Designing an antibody against a Salmondvirus four-helix bundle

The target was a four-helix bundle protein from Salmondvirus, or possibly one domain of that protein. The site lay on its helices, where hydrophobic side chains sat among many charged ones.

Target sequence: MNKLRTQAQARKLWLDFIAFKLELDRVKRPNAAITEMSDKICAMYRAISSEKYKTALKLGEEVLAVSIQYKARYEKDALQFLKLCNLAGEVVRGLKK

The binder was an antibody Fv, made of a heavy and a light variable domain.

Starting sequences: VH: QVQLVQSGAEVKKPGSSVKVSCKASGGNFKRNDISWVRQAPGQGLEWMGGIFPYVKMENYAQKFQGRVTITADESTSTAYMELSSLRSEDTAVYYCARVYIRLNNYDGFDIWGQGTMVTVSS VL: DIQMTQSPSTLSASVGDRVTITCRASQSVYNYLAWYQQKPGKAPKLLIYKASNLQSGVPSRFSGSGSGTEFTLTISSLQPDDFATYYCQQDLVMPITFGGGTKVEIK

The two are predicted to dock like this:
Amino acid sequence: MNKLRTQAQARKLWLDFIAFKLELDRVKRPNAAITEMSDKICAMYRAISSEKYKTALKLGEEVLAVSIQYKARYEKDALQFLKLCNLAGEVVRGLKK
Amino acid sequence: QVQLVQSGAEVKKPGSSVKVSCKASGGNFKRNDISWVRQAPGQGLEWMGGIFPYVKMENYAQKFQGRVTITADESTSTAYMELSSLRSEDTAVYYCARVYIRLNNYDGFDIWGQGTMVTVSS
Amino acid sequence: DIQMTQSPSTLSASVGDRVTITCRASQSVYNYLAWYQQKPGKAPKLLIYKASNLQSGVPSRFSGSGSGTEFTLTISSLQPDDFATYYCQQDLVMPITFGGGTKVEIK
């Protein structure tokens, strides 16, 4: 595992996902799946930062599992969500190495 | 204009505690990832820890773990840093600084408070 | 922890000189590096983020370059306002760490 790359990607995912959730909240489009993903991404990043990589991998896989529950109504939200899910996939692949 | 305004200078005795405030004005407080950085006289910058209040996530440098507590109050847009068991080597200027969280986040502390001098002397 | 080493620790220069400051990371930080300027009695000011991006409001004579473990801050033509201490900082991993600083003094 390239630890530094995985941590950098997890940090980017964490911050961008928070920004996405905050924007949805601002425009009155909150979603339970997004909230659950945000919480798990935060926990995953904390686990990576503590070098608890098995815990982080489990959380990352849960993020991907929850992701199928979100169905964006607007193209802008769908495109941003896809970008975030792709980044989450990169983090999970990094943790598996 | 976005500003971070800190509480005033303090003179403390060894063994006591200090709590420094950092009030954010302007912008959306939820988007501030706030860190505390100190600088002893004539020395460099030392990161102590930080808090992202929206997700209630705090991190501390190992050196300060157990002595520093960083908190935030969203209702007043204020972050706090409390350092306990003060020693003379804790004499420093204490800064708060923020990274603003938005899509395509840019690294860096783009806004700093004015600094708070804490002097620890017997 | 990622250690950031700056060189030189002190640099004497004249107005108009091209000034180059180097920052070395103990492990690759990719491009997750920022540069700050600090004047006595004042808070640091962000100059460069992500190794090479100029912060809004910073004069174009400042530039940053490098990636991985070696980074450079360049001032193309030193001005009187530029006599200050400069710090690099990595933001890839916690804890956030700064270089020891480079003081740019008048020659």

Every structure and outcome here came from computer prediction, and none from an assay. Residues are numbered sequentially along each chain, not by an antibody numbering scheme. Binder residues are marked heavy or light, and all others belong to the target.

At the start, the heavy chain covered a hydrophobic stretch running from target Trp14 to Leu22, while the light chain lay against the target between Leu4 and Arg11. Each mutant was built on and compared with the best design so far, called the reference.

1. Light leucine 92, in CDR-L3, rested against target Leu4 and Ala8. When we swapped it to tyrosine, we saw tighter predicted binding, and the mutant became the reference. The tyrosine kept only the Ala8 contact, but light Val93 now reached target Leu4, heavy Phe52 reached Leu15 and heavy Val55 reached Trp14. Heavy Tyr54 lost a hydrogen bond to target Asp25. The ring may have suited the flat surface over a small alanine and helped the other loops settle.

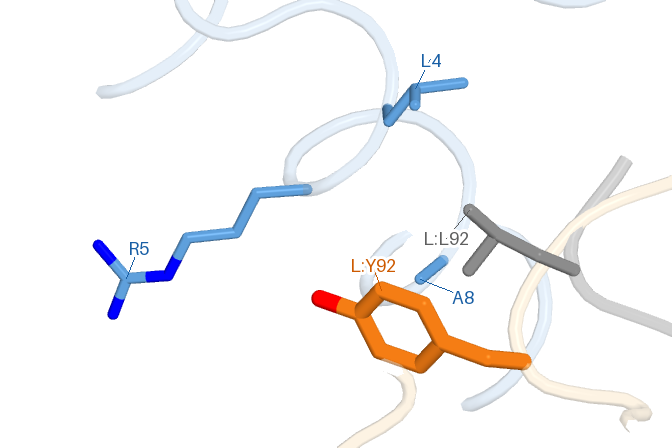
Light leucine 92 to tyrosine near target Leu4, Arg5 and Ala8, with the old side chain gray, the new one orange and target residues blue. Here and below, any dashes link polar atoms that lie close in one sampled model; a bond that most other predictions lack is treated as absent in the text.

2. Three swaps were made together: heavy valine 55 to phenylalanine, leucine 103 to serine and asparagine 104 to leucine. In CDR-H2, the valine had touched target Trp14, Ile18 and Cys42. In CDR-H3, the leucine had lain against target Asp16, Ala19, Phe20 and Gln80, and the asparagine had hydrogen-bonded to Asp16 and Gln80. The predicted outcome was a steep decline in binding, and the mutant was dropped. It could not be placed reliably on the target. Crowding, lost hydrophobic surface and lost hydrogen bonding were all plausible causes, but none was isolated.

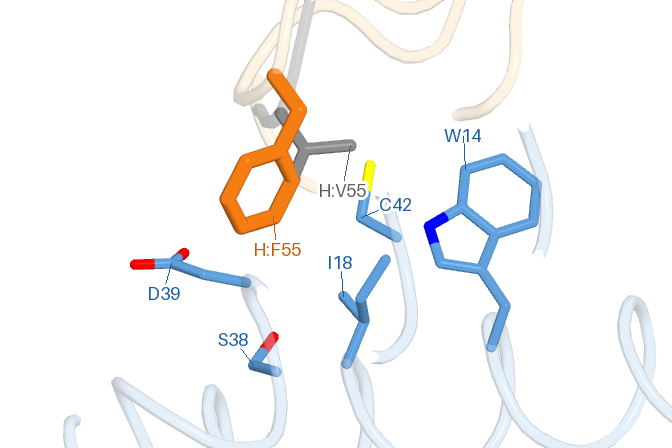
Heavy valine 55 to phenylalanine, with the mutant laid onto the earlier design's pose, near target Trp14, Ile18, Ser38, Asp39 and Cys42.

3. This mutant combined heavy phenylalanine 52 to proline, lysine 56 to arginine and isoleucine 101 to histidine. The phenylalanine had covered target Trp14, Leu15 and Ile18, the lysine had grazed Arg46, and the isoleucine had touched Leu15. The combination was predicted to be very unfavorable for binding and was not kept. Again the complex had no dependable geometry. Proline might have distorted CDR-H2, or the more polar histidine might have sat poorly against a leucine, but the effects could not be separated.

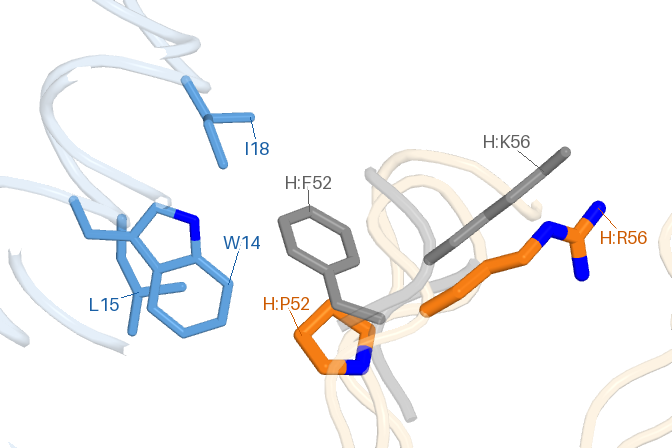
Heavy phenylalanine 52 to proline and lysine 56 to arginine, shown with target Trp14, Leu15 and Ile18.

4. Heavy arginine 31 to serine changed a CDR-H1 residue that lay along target Leu22 and formed a salt bridge with Glu23. In terms of predicted binding, the mutant was impaired, so the arginine stayed. Serine only brushed Leu22, and the salt bridge was gone. Arginine offers both a hydrocarbon stem and a charged tip, and in this reference their loss probably mattered.

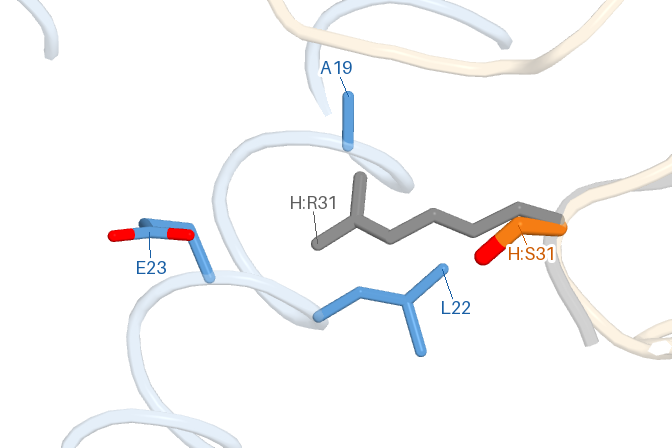
Heavy arginine 31 to serine, near target Ala19, Leu22 and Glu23.

5. Heavy tyrosine 106 to arginine replaced a CDR-H3 residue in marginal contact with target Arg11. The modelled bond with the target was stronger than in the reference, and the swap was carried forward. The new arginine sat close to Arg11, a pairing of like charges that would ordinarily repel. The contacts did not explain the gain.

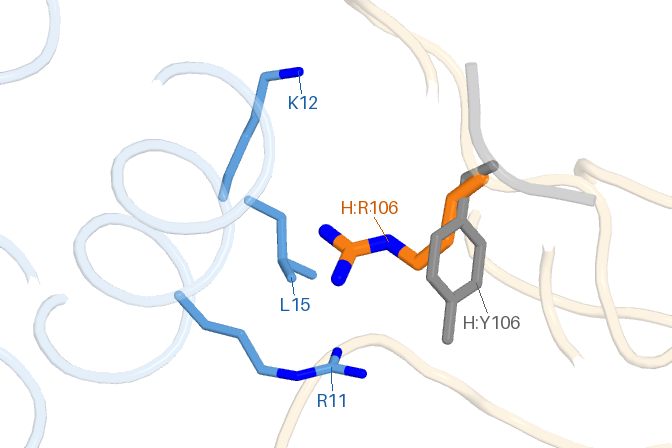
Heavy tyrosine 106 to arginine, near target Arg11, Lys12 and Leu15.

6. Light methionine 94, in CDR-L3, leaned on target Arg11 and had a backbone hydrogen bond with Gln7. On swapping it to tyrosine, we saw predicted binding hold about steady, and the reference stood. The ring touched target Arg11, Trp14 and Tyr45, and heavy Tyr54 regained its bond to Asp25. However, the Gln7 bond disappeared and heavy Ile101 left target Leu15. Gains and losses seemed to cancel.

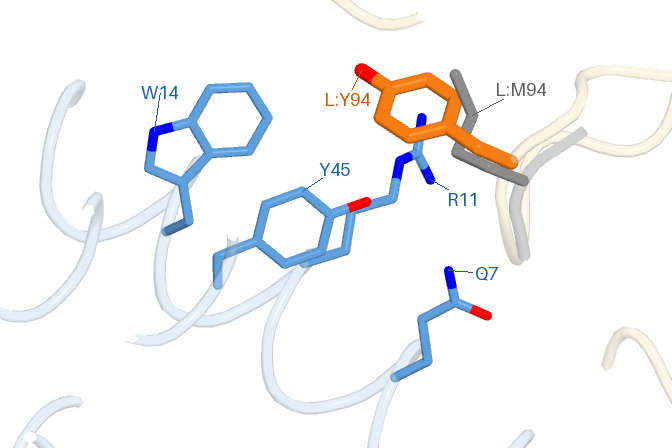
Light methionine 94 to tyrosine, near target Gln7, Arg11, Trp14 and Tyr45.

7. The same light methionine 94, with its contacts to target Gln7 and Arg11, was swapped to phenylalanine. The computed outcome was a decline in binding, and methionine was retained. Phenylalanine reached target Arg11 and Tyr45 and gave up the same Gln7 and Leu15 contacts as the tyrosine mutant. It did not pick up Trp14 or restore the Asp25 bond, so it may have paid a similar price for less return.

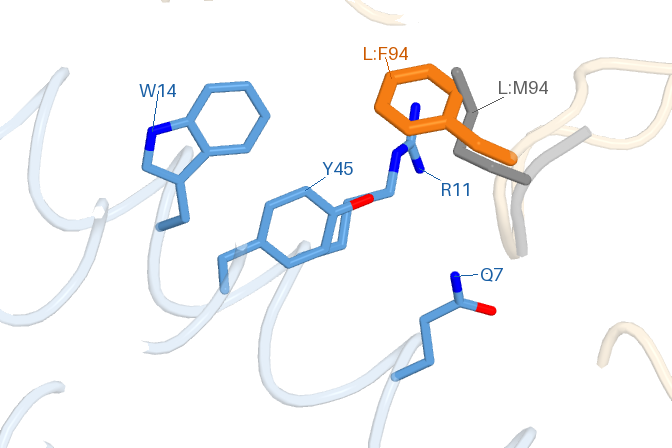
Light methionine 94 to phenylalanine, near target Gln7, Arg11, Trp14 and Tyr45.

8. Heavy isoleucine 101 to serine altered a CDR-H3 contact with target Leu15. The swap was predicted to be strongly unfavorable for binding and was discarded. Serine found no lasting partner, and the interface shifted. Heavy Arg102 moved against target Leu15 and near Arg11, heavy Phe52 lost Trp14 and Ile18, and heavy Arg31 lost its salt bridge. A small polar residue was probably unable to anchor the loop on this hydrophobic surface.

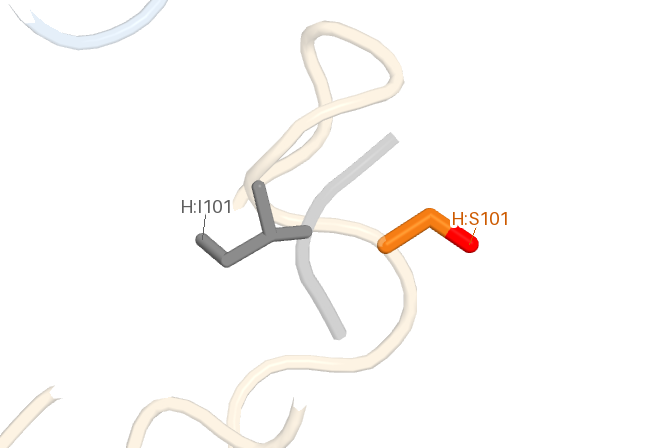
Heavy isoleucine 101 to serine, with the old binder laid onto the new pose and no target residue near enough to be drawn.

9. Heavy isoleucine 101, still resting on target Leu15, was next swapped to leucine. Predicted binding was improved, and this mutant became the reference. Leucine spread across target Leu15, Ile18 and Ala19, and heavy Arg106 also met Leu15, although light Met94 lost its bond to Gln7. Leucine is the same size as isoleucine but branches farther from the backbone, which likely fitted this face of the helix better.

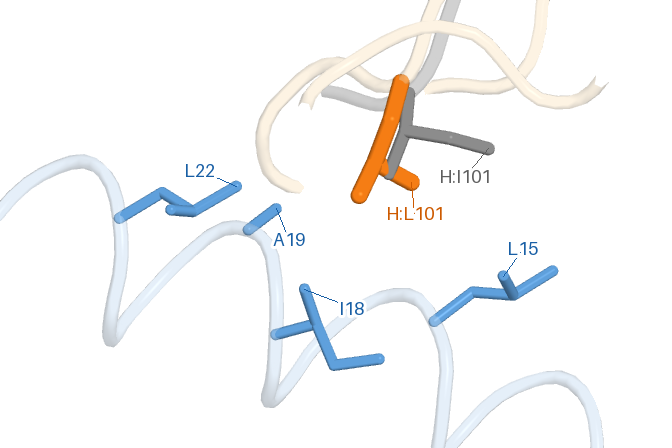
Heavy isoleucine 101 to leucine, near target Leu15, Ile18, Ala19 and Leu22.

10. Light methionine 94 to threonine changed a residue that now touched only target Arg11. The modelled bond was about as strong as in the reference, and the swap was not adopted. Threonine kept the Arg11 contact, while heavy Met57 traded target Tyr45 for Cys42 amid other heavy-chain adjustments. A long side chain was apparently not required here.

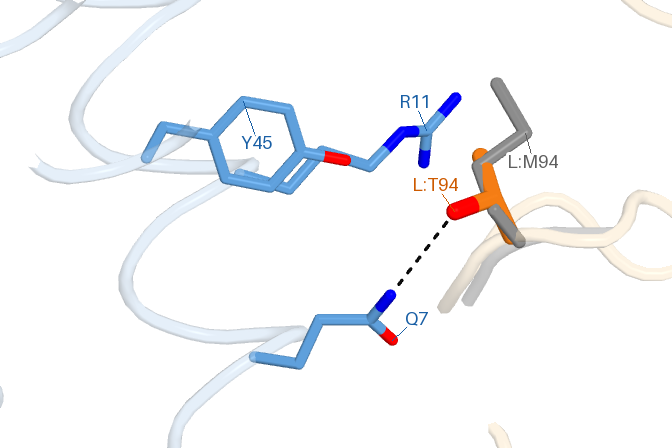
Light methionine 94 to threonine, near target Gln7, Arg11 and Tyr45.

11. Light aspartate 91, in CDR-L3, held target Arg11 through a salt bridge and a backbone hydrogen bond. When we swapped it to phenylalanine, we saw looser predicted binding, so the aspartate stayed. The ring only skimmed Arg11. Heavy Val55 also lost target Ile18, and heavy Asn104 lost its bond to Gln80. Leaving Arg11 without its acidic partner was the likeliest cost.

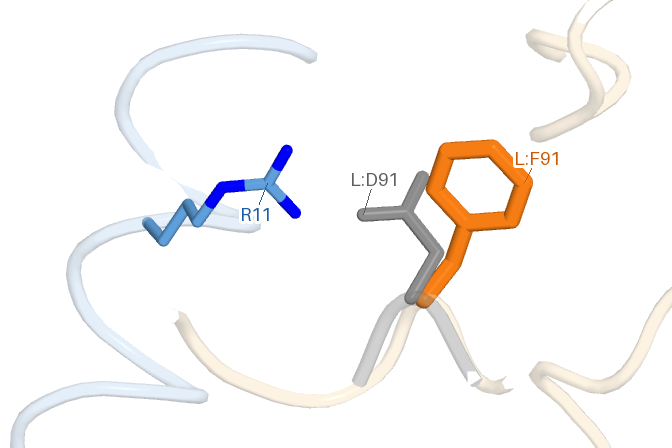
Light aspartate 91 to phenylalanine, beside target Arg11.

12. Light tyrosine 32, in CDR-L1 and in slight contact with target Lys12, was swapped to glutamate. The predicted outcome was essentially no change in binding, and the reference was kept. Glutamate made no persistent contact with the target. An opposite charge near a lysine can look promising, but exposed, flexible side chains often stay in water instead of pairing.

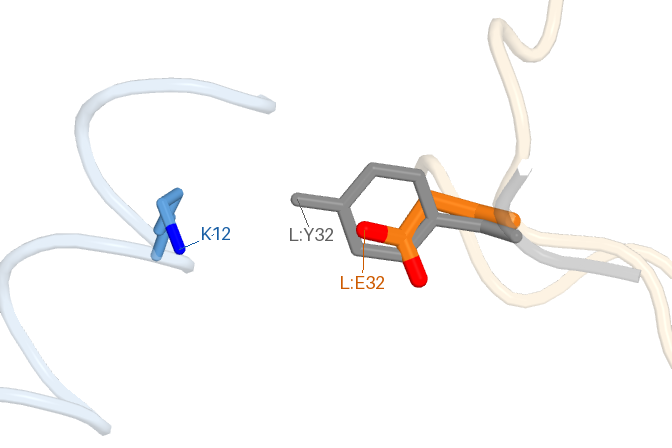
Light tyrosine 32 to glutamate, near target Lys12.

13. Light tyrosine 92 to isoleucine replaced the ring over target Ala8. The swap was computed to be highly unfavorable for binding and was rejected. Isoleucine touched more of the target, reaching Ala8, Arg11 and Lys12. Yet light Asp91 lost its salt bridge to target Arg11, light Val93 left Leu4 and heavy Phe52 left Leu15. The disturbance to other residues probably outweighed the added local contact.

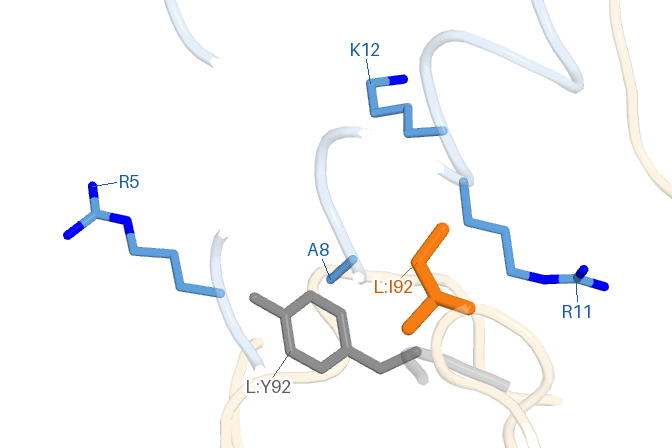
Light tyrosine 92 to isoleucine, near target Arg5, Ala8, Arg11 and Lys12.

14. Light tyrosine 92 to leucine returned the position over target Ala8 to its starting residue. Predicted binding was severely impaired, and tyrosine remained. Leucine still touched Ala8, but heavy Phe52 again lost target Leu15. That small difference hardly explained so large a fall, though both aliphatic mutants suggested that the ring helped seat the whole Fv.

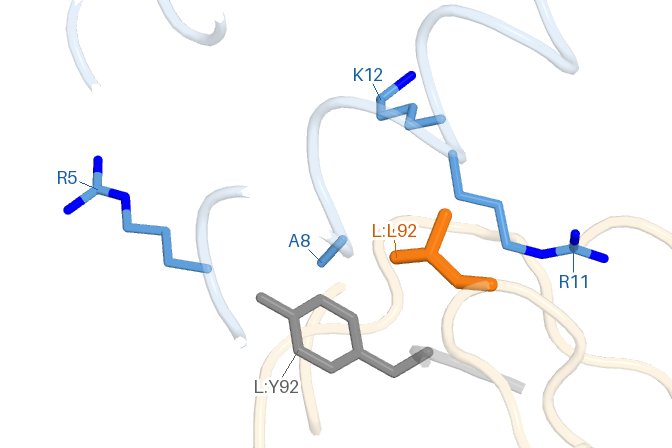
Light tyrosine 92 to leucine, near target Arg5, Ala8, Arg11 and Lys12.

15. This mutant joined heavy aspartate 33 to leucine, phenylalanine 52 to alanine and proline 53 to isoleucine. The aspartate, in CDR-H1, and the proline, in CDR-H2, had no regular target partners, while the phenylalanine covered target Trp14, Leu15 and Ile18. The modelled bond was stronger than in the reference, and all three swaps were carried forward. Heavy Leu33 now met target Leu15, heavy Ala52 kept only Trp14, and heavy Ile53 stayed out of contact. Heavy Tyr54 gained contact with target Lys21 and a hydrogen bond to Asp25, while heavy Val55 lost Trp14 and heavy Leu101 lost Ala19. Removing the ring may have made room for leucine where a charge had been, but no single swap could be credited.

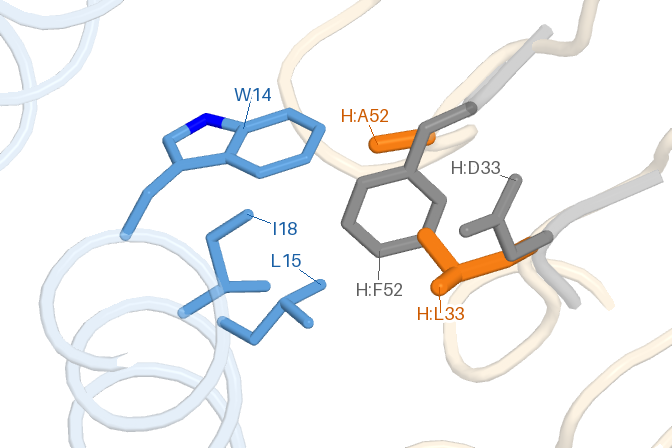
Heavy phenylalanine 52 to alanine and aspartate 33 to leucine, near target Trp14, Leu15 and Ile18.

16. Heavy arginine 31 to serine was tried in this new background, where the arginine still met target Leu22 and Glu23 but also lay close to Arg26. On making the swap, we saw roughly steady predicted binding, and the reference stood. As in mutant 4, serine only brushed Leu22. This time, relief from repulsion by Arg26 may have offset the lost salt bridge. A swap's effect could evidently depend on the rest of the design.

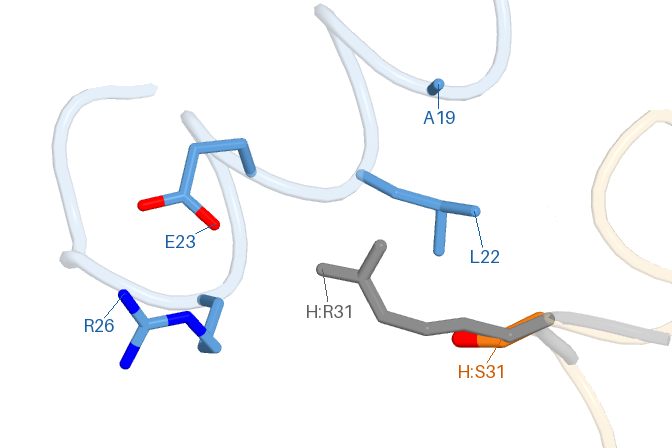
Heavy arginine 31 to serine, near target Ala19, Leu22, Glu23 and Arg26.

The best design overall was mutant 15. It carried light Tyr92 and heavy Leu33, Ala52, Ile53, Leu101 and Arg106. Its interface was modelled with confidence, and its predicted binding was far better than that of the starting design.

Final sequences: VH: QVQLVQSGAEVKKPGSSVKVSCKASGGNFKRNLISWVRQAPGQGLEWMGGIAIYVKMENYAQKFQGRVTITADESTSTAYMELSSLRSEDTAVYYCARVYLRLNNRDGFDIWGQGTMVTVSS VL: DIQMTQSPSTLSASVGDRVTITCRASQSVYNYLAWYQQKPGKAPKLLIYKASNLQSGVPSRFSGSGSGTEFTLTISSLQPDDFATYYCQQDYVMPITFGGGTKVEIK

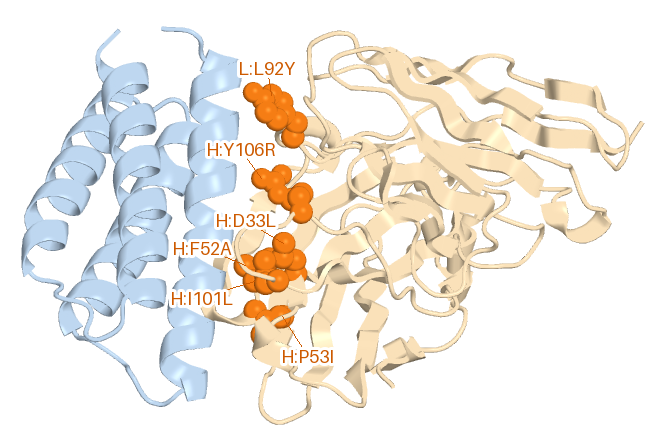
The whole final complex, with the target pale blue, the binder pale orange and side chains that differ from the start as orange spheres.

The predictions favored hydrophobic cover for target Trp14, Leu15 and Ile18. Leucine was the best residue tried at heavy 101, and heavy Leu33, Ala52 and Ile53 were favored as a set. Around them, heavy Tyr54 hydrogen-bonded to target Lys21 and Asp25, heavy Val55 and Met57 reached Cys42, and heavy Leu103 and Asn104 reached Gln80, although none of these was tested alone. Arginine was preferred to tyrosine at heavy 106, for unclear reasons.

On the light chain, the predictions favored tyrosine at 92 over target Ala8 and an acidic residue at 91 to pair with Arg11. Light 32 and 94 were more tolerant, as was heavy 31 in the final background. The predictions argued against a small polar residue at heavy 101, leucine or isoleucine at light 92, and phenylalanine at light 91 or 94. Extra contacts at one position were a poor bargain when they cost the Arg11 salt bridge or the hold on Leu15.